# Reading an antibody interface with an iron-only hydrogenase system regulator

A histidine sits on a helix in the middle of this binding site, offering a ring that can both rest against other side chains and form hydrogen bonds. It belongs to the target, an iron-only hydrogenase system regulator from the Terrabacteria group (or possibly one domain of it). The binder is an antibody Fv. All structures and outcomes here are computed rather than measured, so real binding may differ.

Target sequence: MDTRVALIGIIVEDPGAVDALNGILHEYSAYIIGRMGIPYRQKHINVISIAVDAPQDCISALSGKIGRLHGVSTKTAYSNVIFSGEQKTQNT

Starting binder: VH: QVQLVQSGAEVKKPGASVKVSCKASGYTFSRGPINWVRQAPGQGLEWMGWIAPKYIRTNYAQKVQGRVTMTADTSTSTAYMDLRSLRSDDTAVYYCARIKYSDDGLISSVWGQGTTVTVSS VL: DIVMTQTPLSLSVTPGQPASISCKSSQSLVQFLGSTFLYWYLQKPGQPPQLLIYKVSNRASGVPDRFSGSGSGTDFTLKISRVEAEDVGIYYCMQSDFHTLTFGQGTKVEIK

Binder residues carry H: for the heavy chain or L: for the light chain, and target residues have no prefix. Numbering runs sequentially along each chain, not by an antibody scheme.

At the start, the light chain and CDR-H3 meet the helical stretch around His26, CDR-L1 also reaches the strand residues Arg35 and Ile48, and CDR-H2 covers Ala30 and Tyr31. Each step edits the template, meaning the best design so far, and is compared with it.

1. What happens to binding of the target when the binder carries L:Phe98→Ser? Result: Binding is predicted to deteriorate. In the template, this CDR-L3 phenylalanine lies against Leu25, His26, Ser29, Ile32 and Arg35, spanning helix and strand. The serine variant cannot be placed reliably, so its contacts are unknown, though such a small polar side chain is unlikely to cover the same surface. The template keeps L:Phe98.

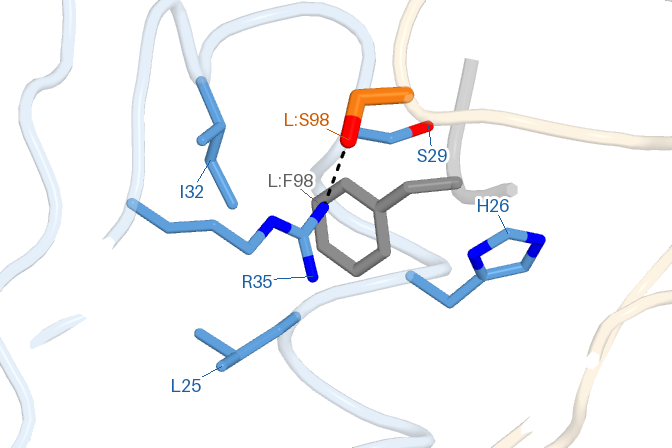
L:Phe98→Ser beside Leu25, His26, Ser29, Ile32 and Arg35, with the old side chain in gray, the new one in orange and target residues in blue. These views use one predicted model apiece and draw its polar contacts as dashes; the description keeps to bonds found in a majority of the models.

2. What impact does L:Ser35→Asp have on binding strength? Result: Predicted binding strength increases. Both side chains hydrogen-bond to Asn22 from CDR-L1. A carboxylate may accept that bond well enough to offset the like charge of nearby Asp19. Elsewhere, H:Tyr55 gains a backbone hydrogen bond to Tyr31 and packing with Asp57, while L:Phe98 loses touch with Leu25, Ser29 and Ile32, so the cause may not be purely local. L:Asp35 enters the template.

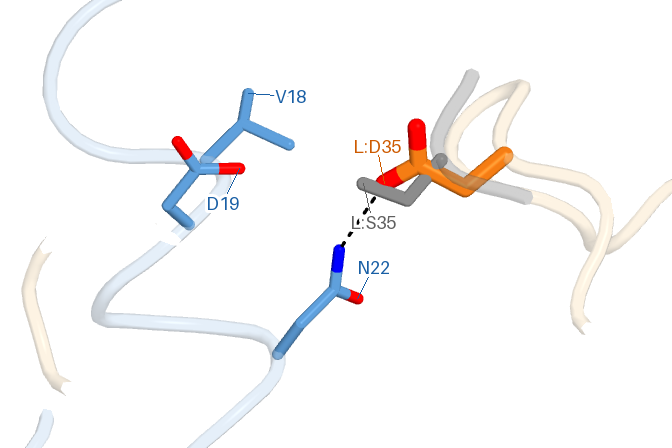
L:Ser35→Asp with the target's Val18, Asp19 and Asn22.

3. In which direction does affinity for the target move with H:Arg57→Tyr? Result: Downward, by prediction. This CDR-H2 arginine rests on Ala30 and Tyr31 and hydrogen-bonds to the backbones of Ala30 and Asp53. Tyrosine keeps the packing and the Asp53 bond and also reaches Lys88, but the Ala30 bond disappears, as does the backbone bond from H:Tyr55 to Tyr31. A flexible hydrogen-bond donor seems to suit these backbone groups better than a rigid ring. Arginine stays.

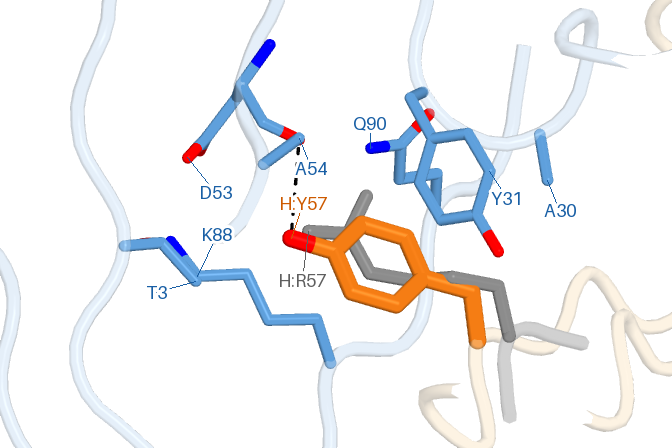
H:Arg57→Tyr among target residues including Ala30, Tyr31, Asp53 and Lys88.

4. Weaker or stronger: the binder with H:Pro33→Lys? Result: Stronger, as modelled. Proline in CDR-H1 only grazes His26 and Ser29, and it cannot donate a hydrogen bond. Lysine has the reach and the amino group to form one with Ser29, which plausibly explains the gain. L:Gln31 also bonds to Arg35 and L:Phe98 regains Leu25 and Ser29, although H:Tyr55 loses its backbone bond to Tyr31 and L:Leu33 leaves Leu21. H:Lys33 is carried forward.

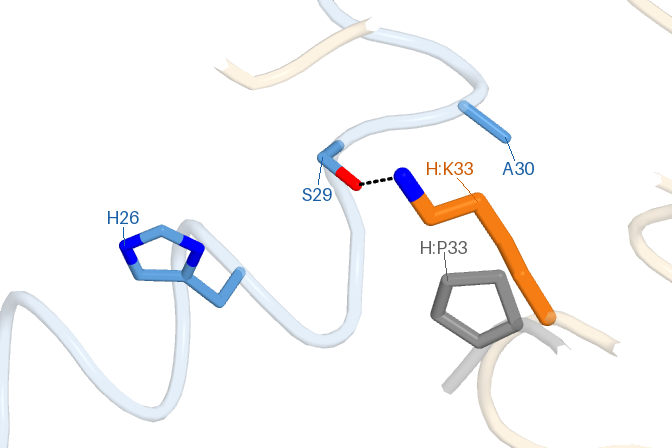
H:Pro33→Lys next to the target's His26, Ser29 and Ala30.

5. What is the binding outcome of L:Phe98→Val? Result: A predicted reduction. Of the patch that phenylalanine covers, valine reaches only Arg35, giving up Leu25, His26, Ser29 and Ile32. L:Leu33 returns to Leu21 without making up the difference. Since valine is also hydrophobic, the position appears to need the length and flat face of a ring as well as nonpolar character. The template is unchanged.

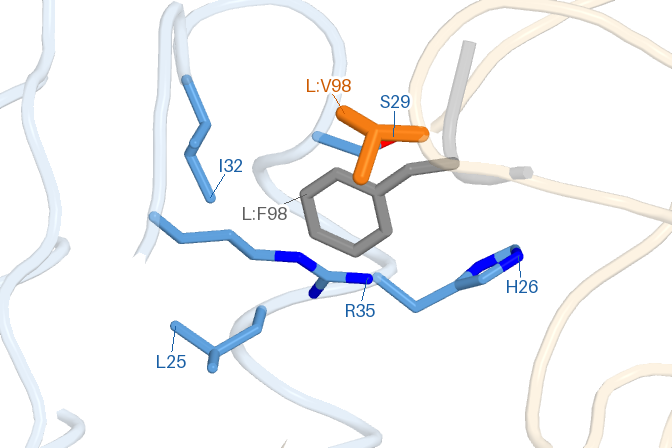
L:Phe98→Val with the target's Leu25, His26, Ser29, Ile32 and Arg35.

6. How does H:Tyr101→Phe change binding to the target? Result: It is expected to erode binding. The CDR-H3 tyrosine lies along Asn22, Gly23 and His26, whereas phenylalanine touches only His26. The edit removes just a hydroxyl, which makes no evident hydrogen bond to the target, so the loss may come from how the ring settles on the helix in this template. Tyrosine is retained.

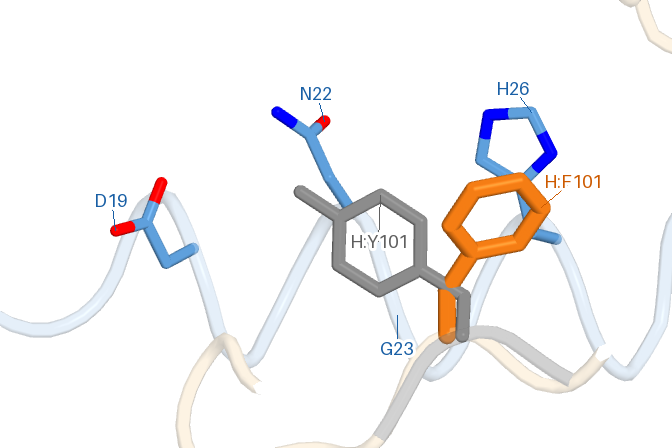
H:Tyr101→Phe alongside the target's Asp19, Asn22, Gly23 and His26.

7. What happens to binding when the binder carries L:Phe98→Gln? Result: Computed binding deteriorates. Glutamine leans on Arg35 and hydrogen-bonds to it, but misses Leu25, His26, Ser29 and Ile32. L:Phe32 picks up Leu25, while the bond from L:Gln31 to Arg35 and the backbone bond between H:Asp103 and Ala20 both vanish. A polar link at one edge apparently cannot replace the ring's broad coverage. L:Phe98 remains.

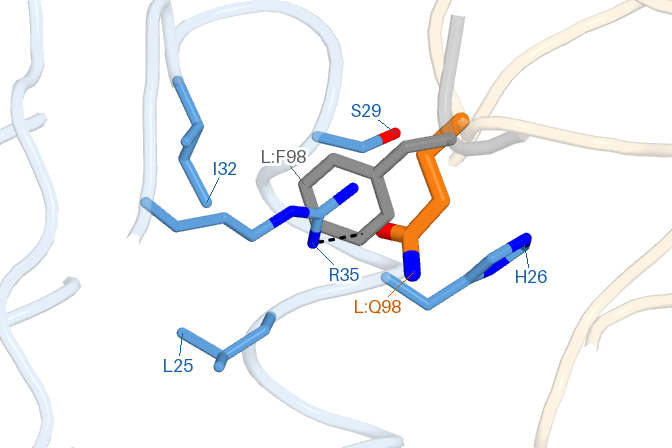
L:Phe98→Gln near the target's Leu25, His26, Ser29, Ile32 and Arg35.

8. What impact does L:Ser96→Asp have on binding strength? Result: Predicted binding strength increases greatly. Serine at this CDR-L3 position makes no lasting contact with the target, but aspartate hydrogen-bonds to His26. A carboxylate is a good partner for a histidine NH and may hold the ring in a favorable orientation. H:Ile99 now meets His26, H:Arg31 rests on Glu27 and L:Leu33 regains Leu21. In exchange, L:Phe37 leaves His26, L:Phe98 leaves Ser29 and L:Gln31 releases Arg35. L:Asp96 joins the template.

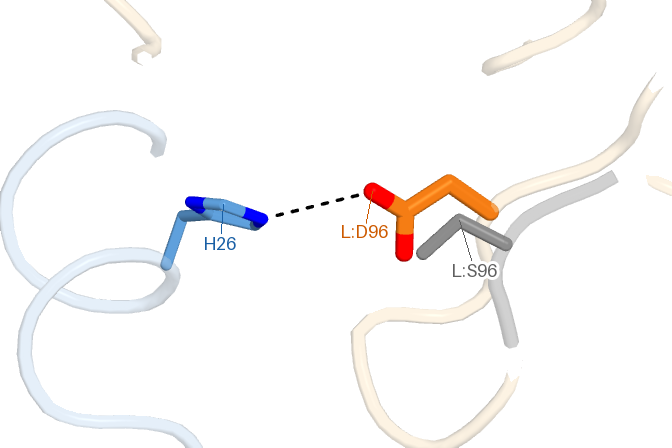
L:Ser96→Asp with the target's His26.

9. In which direction does affinity move with H:Gly105→Tyr? Result: Steeply downward, by prediction. This CDR-H3 glycine merely brushes Asp19, and tyrosine finds no stable partner. Elsewhere, H:Ile99 loses His26, H:Asp103 loses its backbone bond with Ala20 and L:Leu33 loses Leu21, while H:Arg57, H:Tyr101 and L:Gln31 gain contacts. Glycine may permit a loop shape that a bulky residue disturbs, though the contacts alone do not explain so large a drop. Glycine stays.

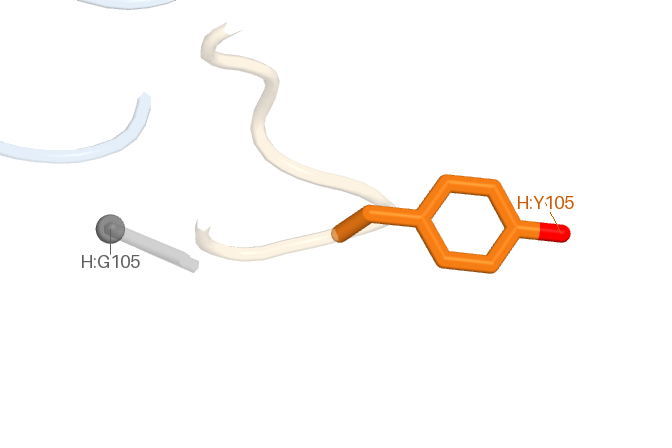
H:Gly105→Tyr with the old binder laid onto the new pose and no target residue close enough to draw.

10. Weaker or stronger: the binder with L:Phe37→Glu? Result: Weaker, as modelled. The CDR-L1 ring sits against Asn22, and glutamate trades that contact for a hydrogen bond to His26. CDR-H2 gains contacts at Ala30 and Tyr31, but packing is lost between H:Arg31 and Glu27, H:Ile99 and His26, and H:Asp103 and Ala20. With L:Asp96 already engaging the histidine, another acid may crowd negative charge into the area. The template keeps L:Phe37.

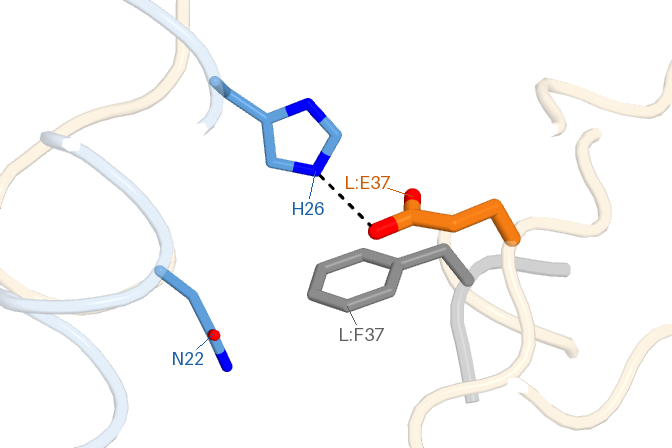
L:Phe37→Glu beside the target's Asn22 and His26.

11. What is the binding outcome of H:Asp104→Arg? Result: No meaningful shift is predicted. Reversing a charge near the target's Asp19 could in principle create a salt bridge, but this CDR-H3 position only skims Asp19 with either side chain. L:Gln31 recovers its hydrogen bond to Arg35 with no clear benefit. The edit is not carried forward.

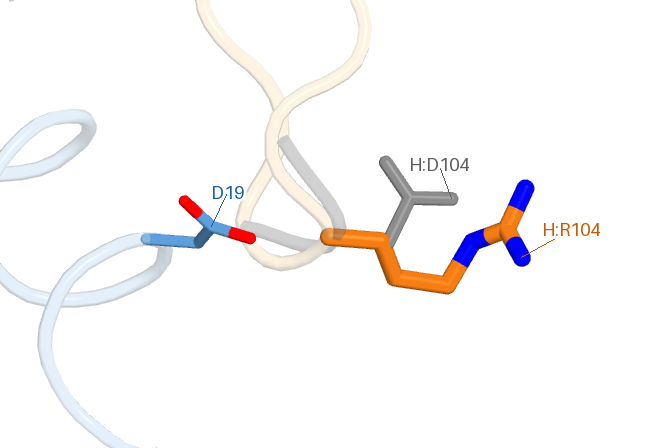
H:Asp104→Arg near the target's Asp19.

12. Briefly, how does H:Tyr101→Phe change binding on the present template? Result: It is expected to leave binding as is. Here tyrosine touches only His26, while phenylalanine spreads over Asn22, Gly23 and His26, and H:Asp103 loses its packing with Ala20. The same edit is unfavorable in step 6, before L:Asp96 is present, which suggests that its effect depends on the surroundings. The template keeps tyrosine.

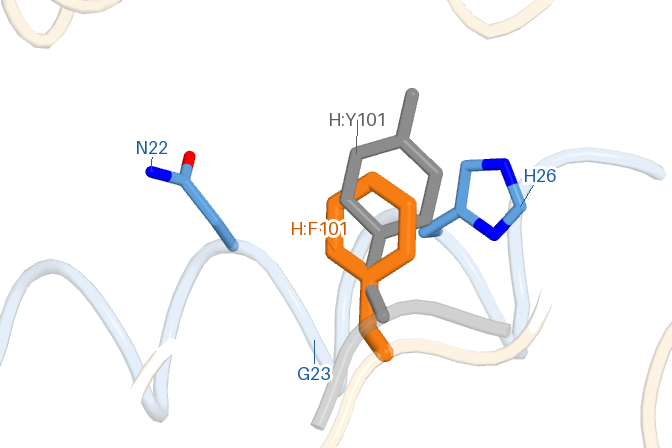
H:Tyr101→Phe with the target's Asn22, Gly23 and His26.

13. What happens to binding when the binder carries H:Lys33→Pro? Result: Binding is predicted to deteriorate. Restoring proline removes the hydrogen bond to Ser29 and leaves only glancing contact with His26, Glu27 and Ser29. H:Ile99 also slips off His26, and the backbone of L:Asp97 loses its bond to Arg35. This mirrors step 4 and indicates that lysine still matters alongside L:Asp96. H:Lys33 stays.

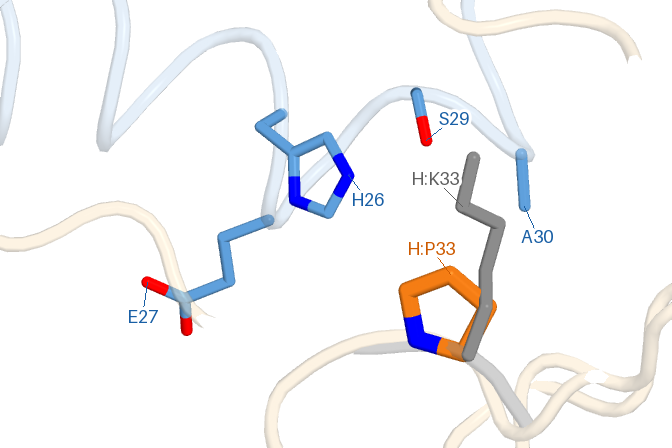
H:Lys33→Pro next to the target's His26, Glu27, Ser29 and Ala30.

14. What impact does H:Asp104→Ser have on binding strength? Result: Computed binding strength is essentially unaffected. Serine is smaller and uncharged, yet like aspartate it makes only faint contact with Asp19, and no other contact changes. The negative charge seems neither to help nor to hinder here. The template is unchanged.

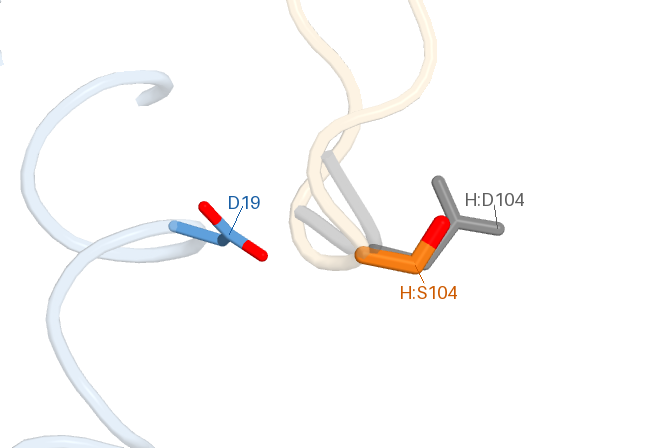
H:Asp104→Ser with the target's Asp19.

15. In which direction does affinity move with H:Arg31→Lys? Result: Predicted affinity stays about where it is. The CDR-H1 arginine lies against Glu27 and forms a salt bridge with it, close to the like charge of Lys65. Lysine keeps the packing and the nearness to Lys65 but loses the bridge. That bridge may be worth little, as is common for ion pairs open to water. Arginine is retained.

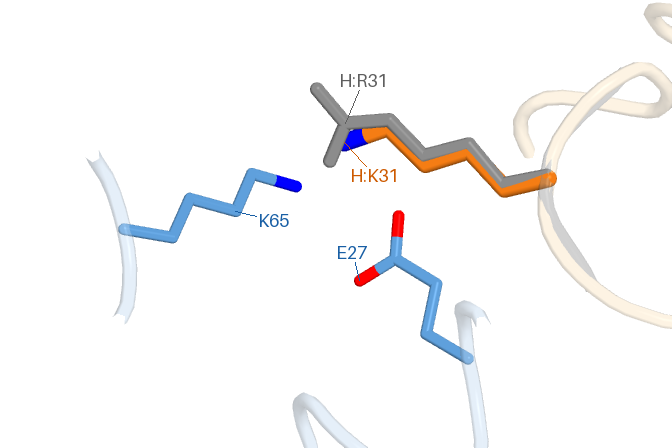
H:Arg31→Lys beside the target's Glu27 and Lys65.

16. Weaker or stronger: the binder with H:Asp104→Asn? Result: Neither, as modelled. Asparagine has nearly the shape of aspartate without the charge, and it grazes Asp19 in the same way. Acidic, basic and neutral residues all fare alike here, probably because the side chain lies at the fringe of the interface. H:Asp104 stays.

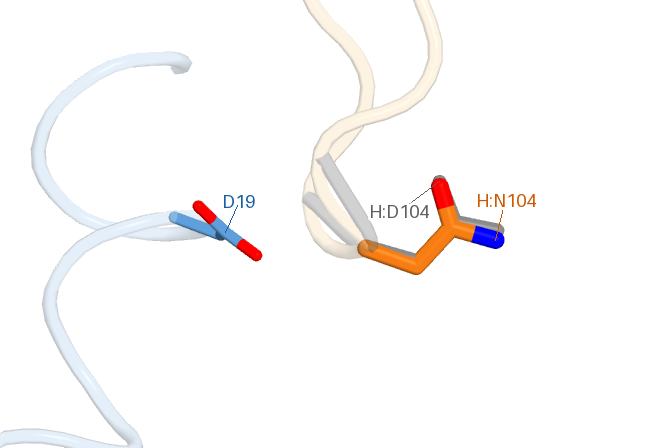
H:Asp104→Asn near the target's Asp19.

The best design overall is the template made in step 8, which carries L:Ser35→Asp, H:Pro33→Lys and L:Ser96→Asp. It is predicted to bind far better than the starting binder, and its interface is modelled with confidence.

Final binder: VH: QVQLVQSGAEVKKPGASVKVSCKASGYTFSRGKINWVRQAPGQGLEWMGWIAPKYIRTNYAQKVQGRVTMTADTSTSTAYMDLRSLRSDDTAVYYCARIKYSDDGLISSVWGQGTTVTVSS VL: DIVMTQTPLSLSVTPGQPASISCKSSQSLVQFLGDTFLYWYLQKPGQPPQLLIYKVSNRASGVPDRFSGSGSGTDFTLKISRVEAEDVGIYYCMQDDFHTLTFGQGTKVEIK

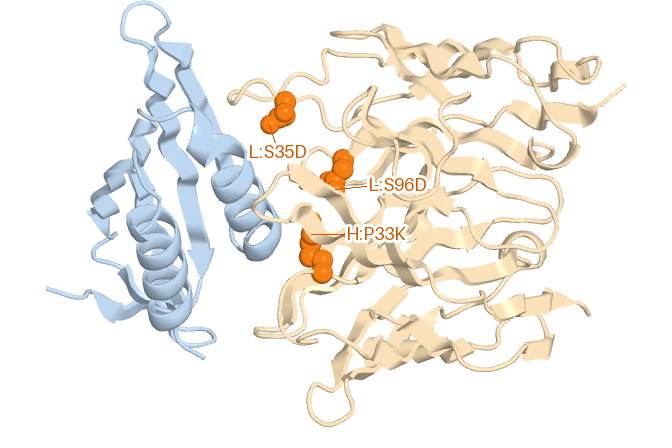
The whole final complex, with the target in pale blue, the binder in pale orange and the side chains that differ from the start as orange spheres.

What does this target want from a binder? The predictions favor hydrogen-bond partners for the polar side chains of its helical stretch: above all L:Asp96 for His26, then H:Lys33 for Ser29 and L:Asp35 for Asn22. Around these bonds they favor aromatic cover, with L:Phe98 across Leu25, His26 and Arg35, and L:Phe37 on Asn22. H:Tyr101 adds a ring against His26, and phenylalanine matches it only in the template containing L:Asp96. By Tyr31 and the Asp53 backbone, H:Arg57 is preferred to tyrosine.

The modelled interface also rests on H:Trp50 at Ala30, H:Tyr55 around Tyr31 and Asp57, L:Phe32 and L:Leu33 around Ile48, and a salt bridge from L:Lys55 to Asp19, although no edit tests these positions.

The predictions argue against smaller or polar replacements for L:Phe98, an acid in place of L:Phe37, proline in place of H:Lys33 and, most strongly, a bulky ring in place of H:Gly105. They leave room for arginine or lysine opposite Glu27, and for polar side chains of any charge in place of H:Asp104.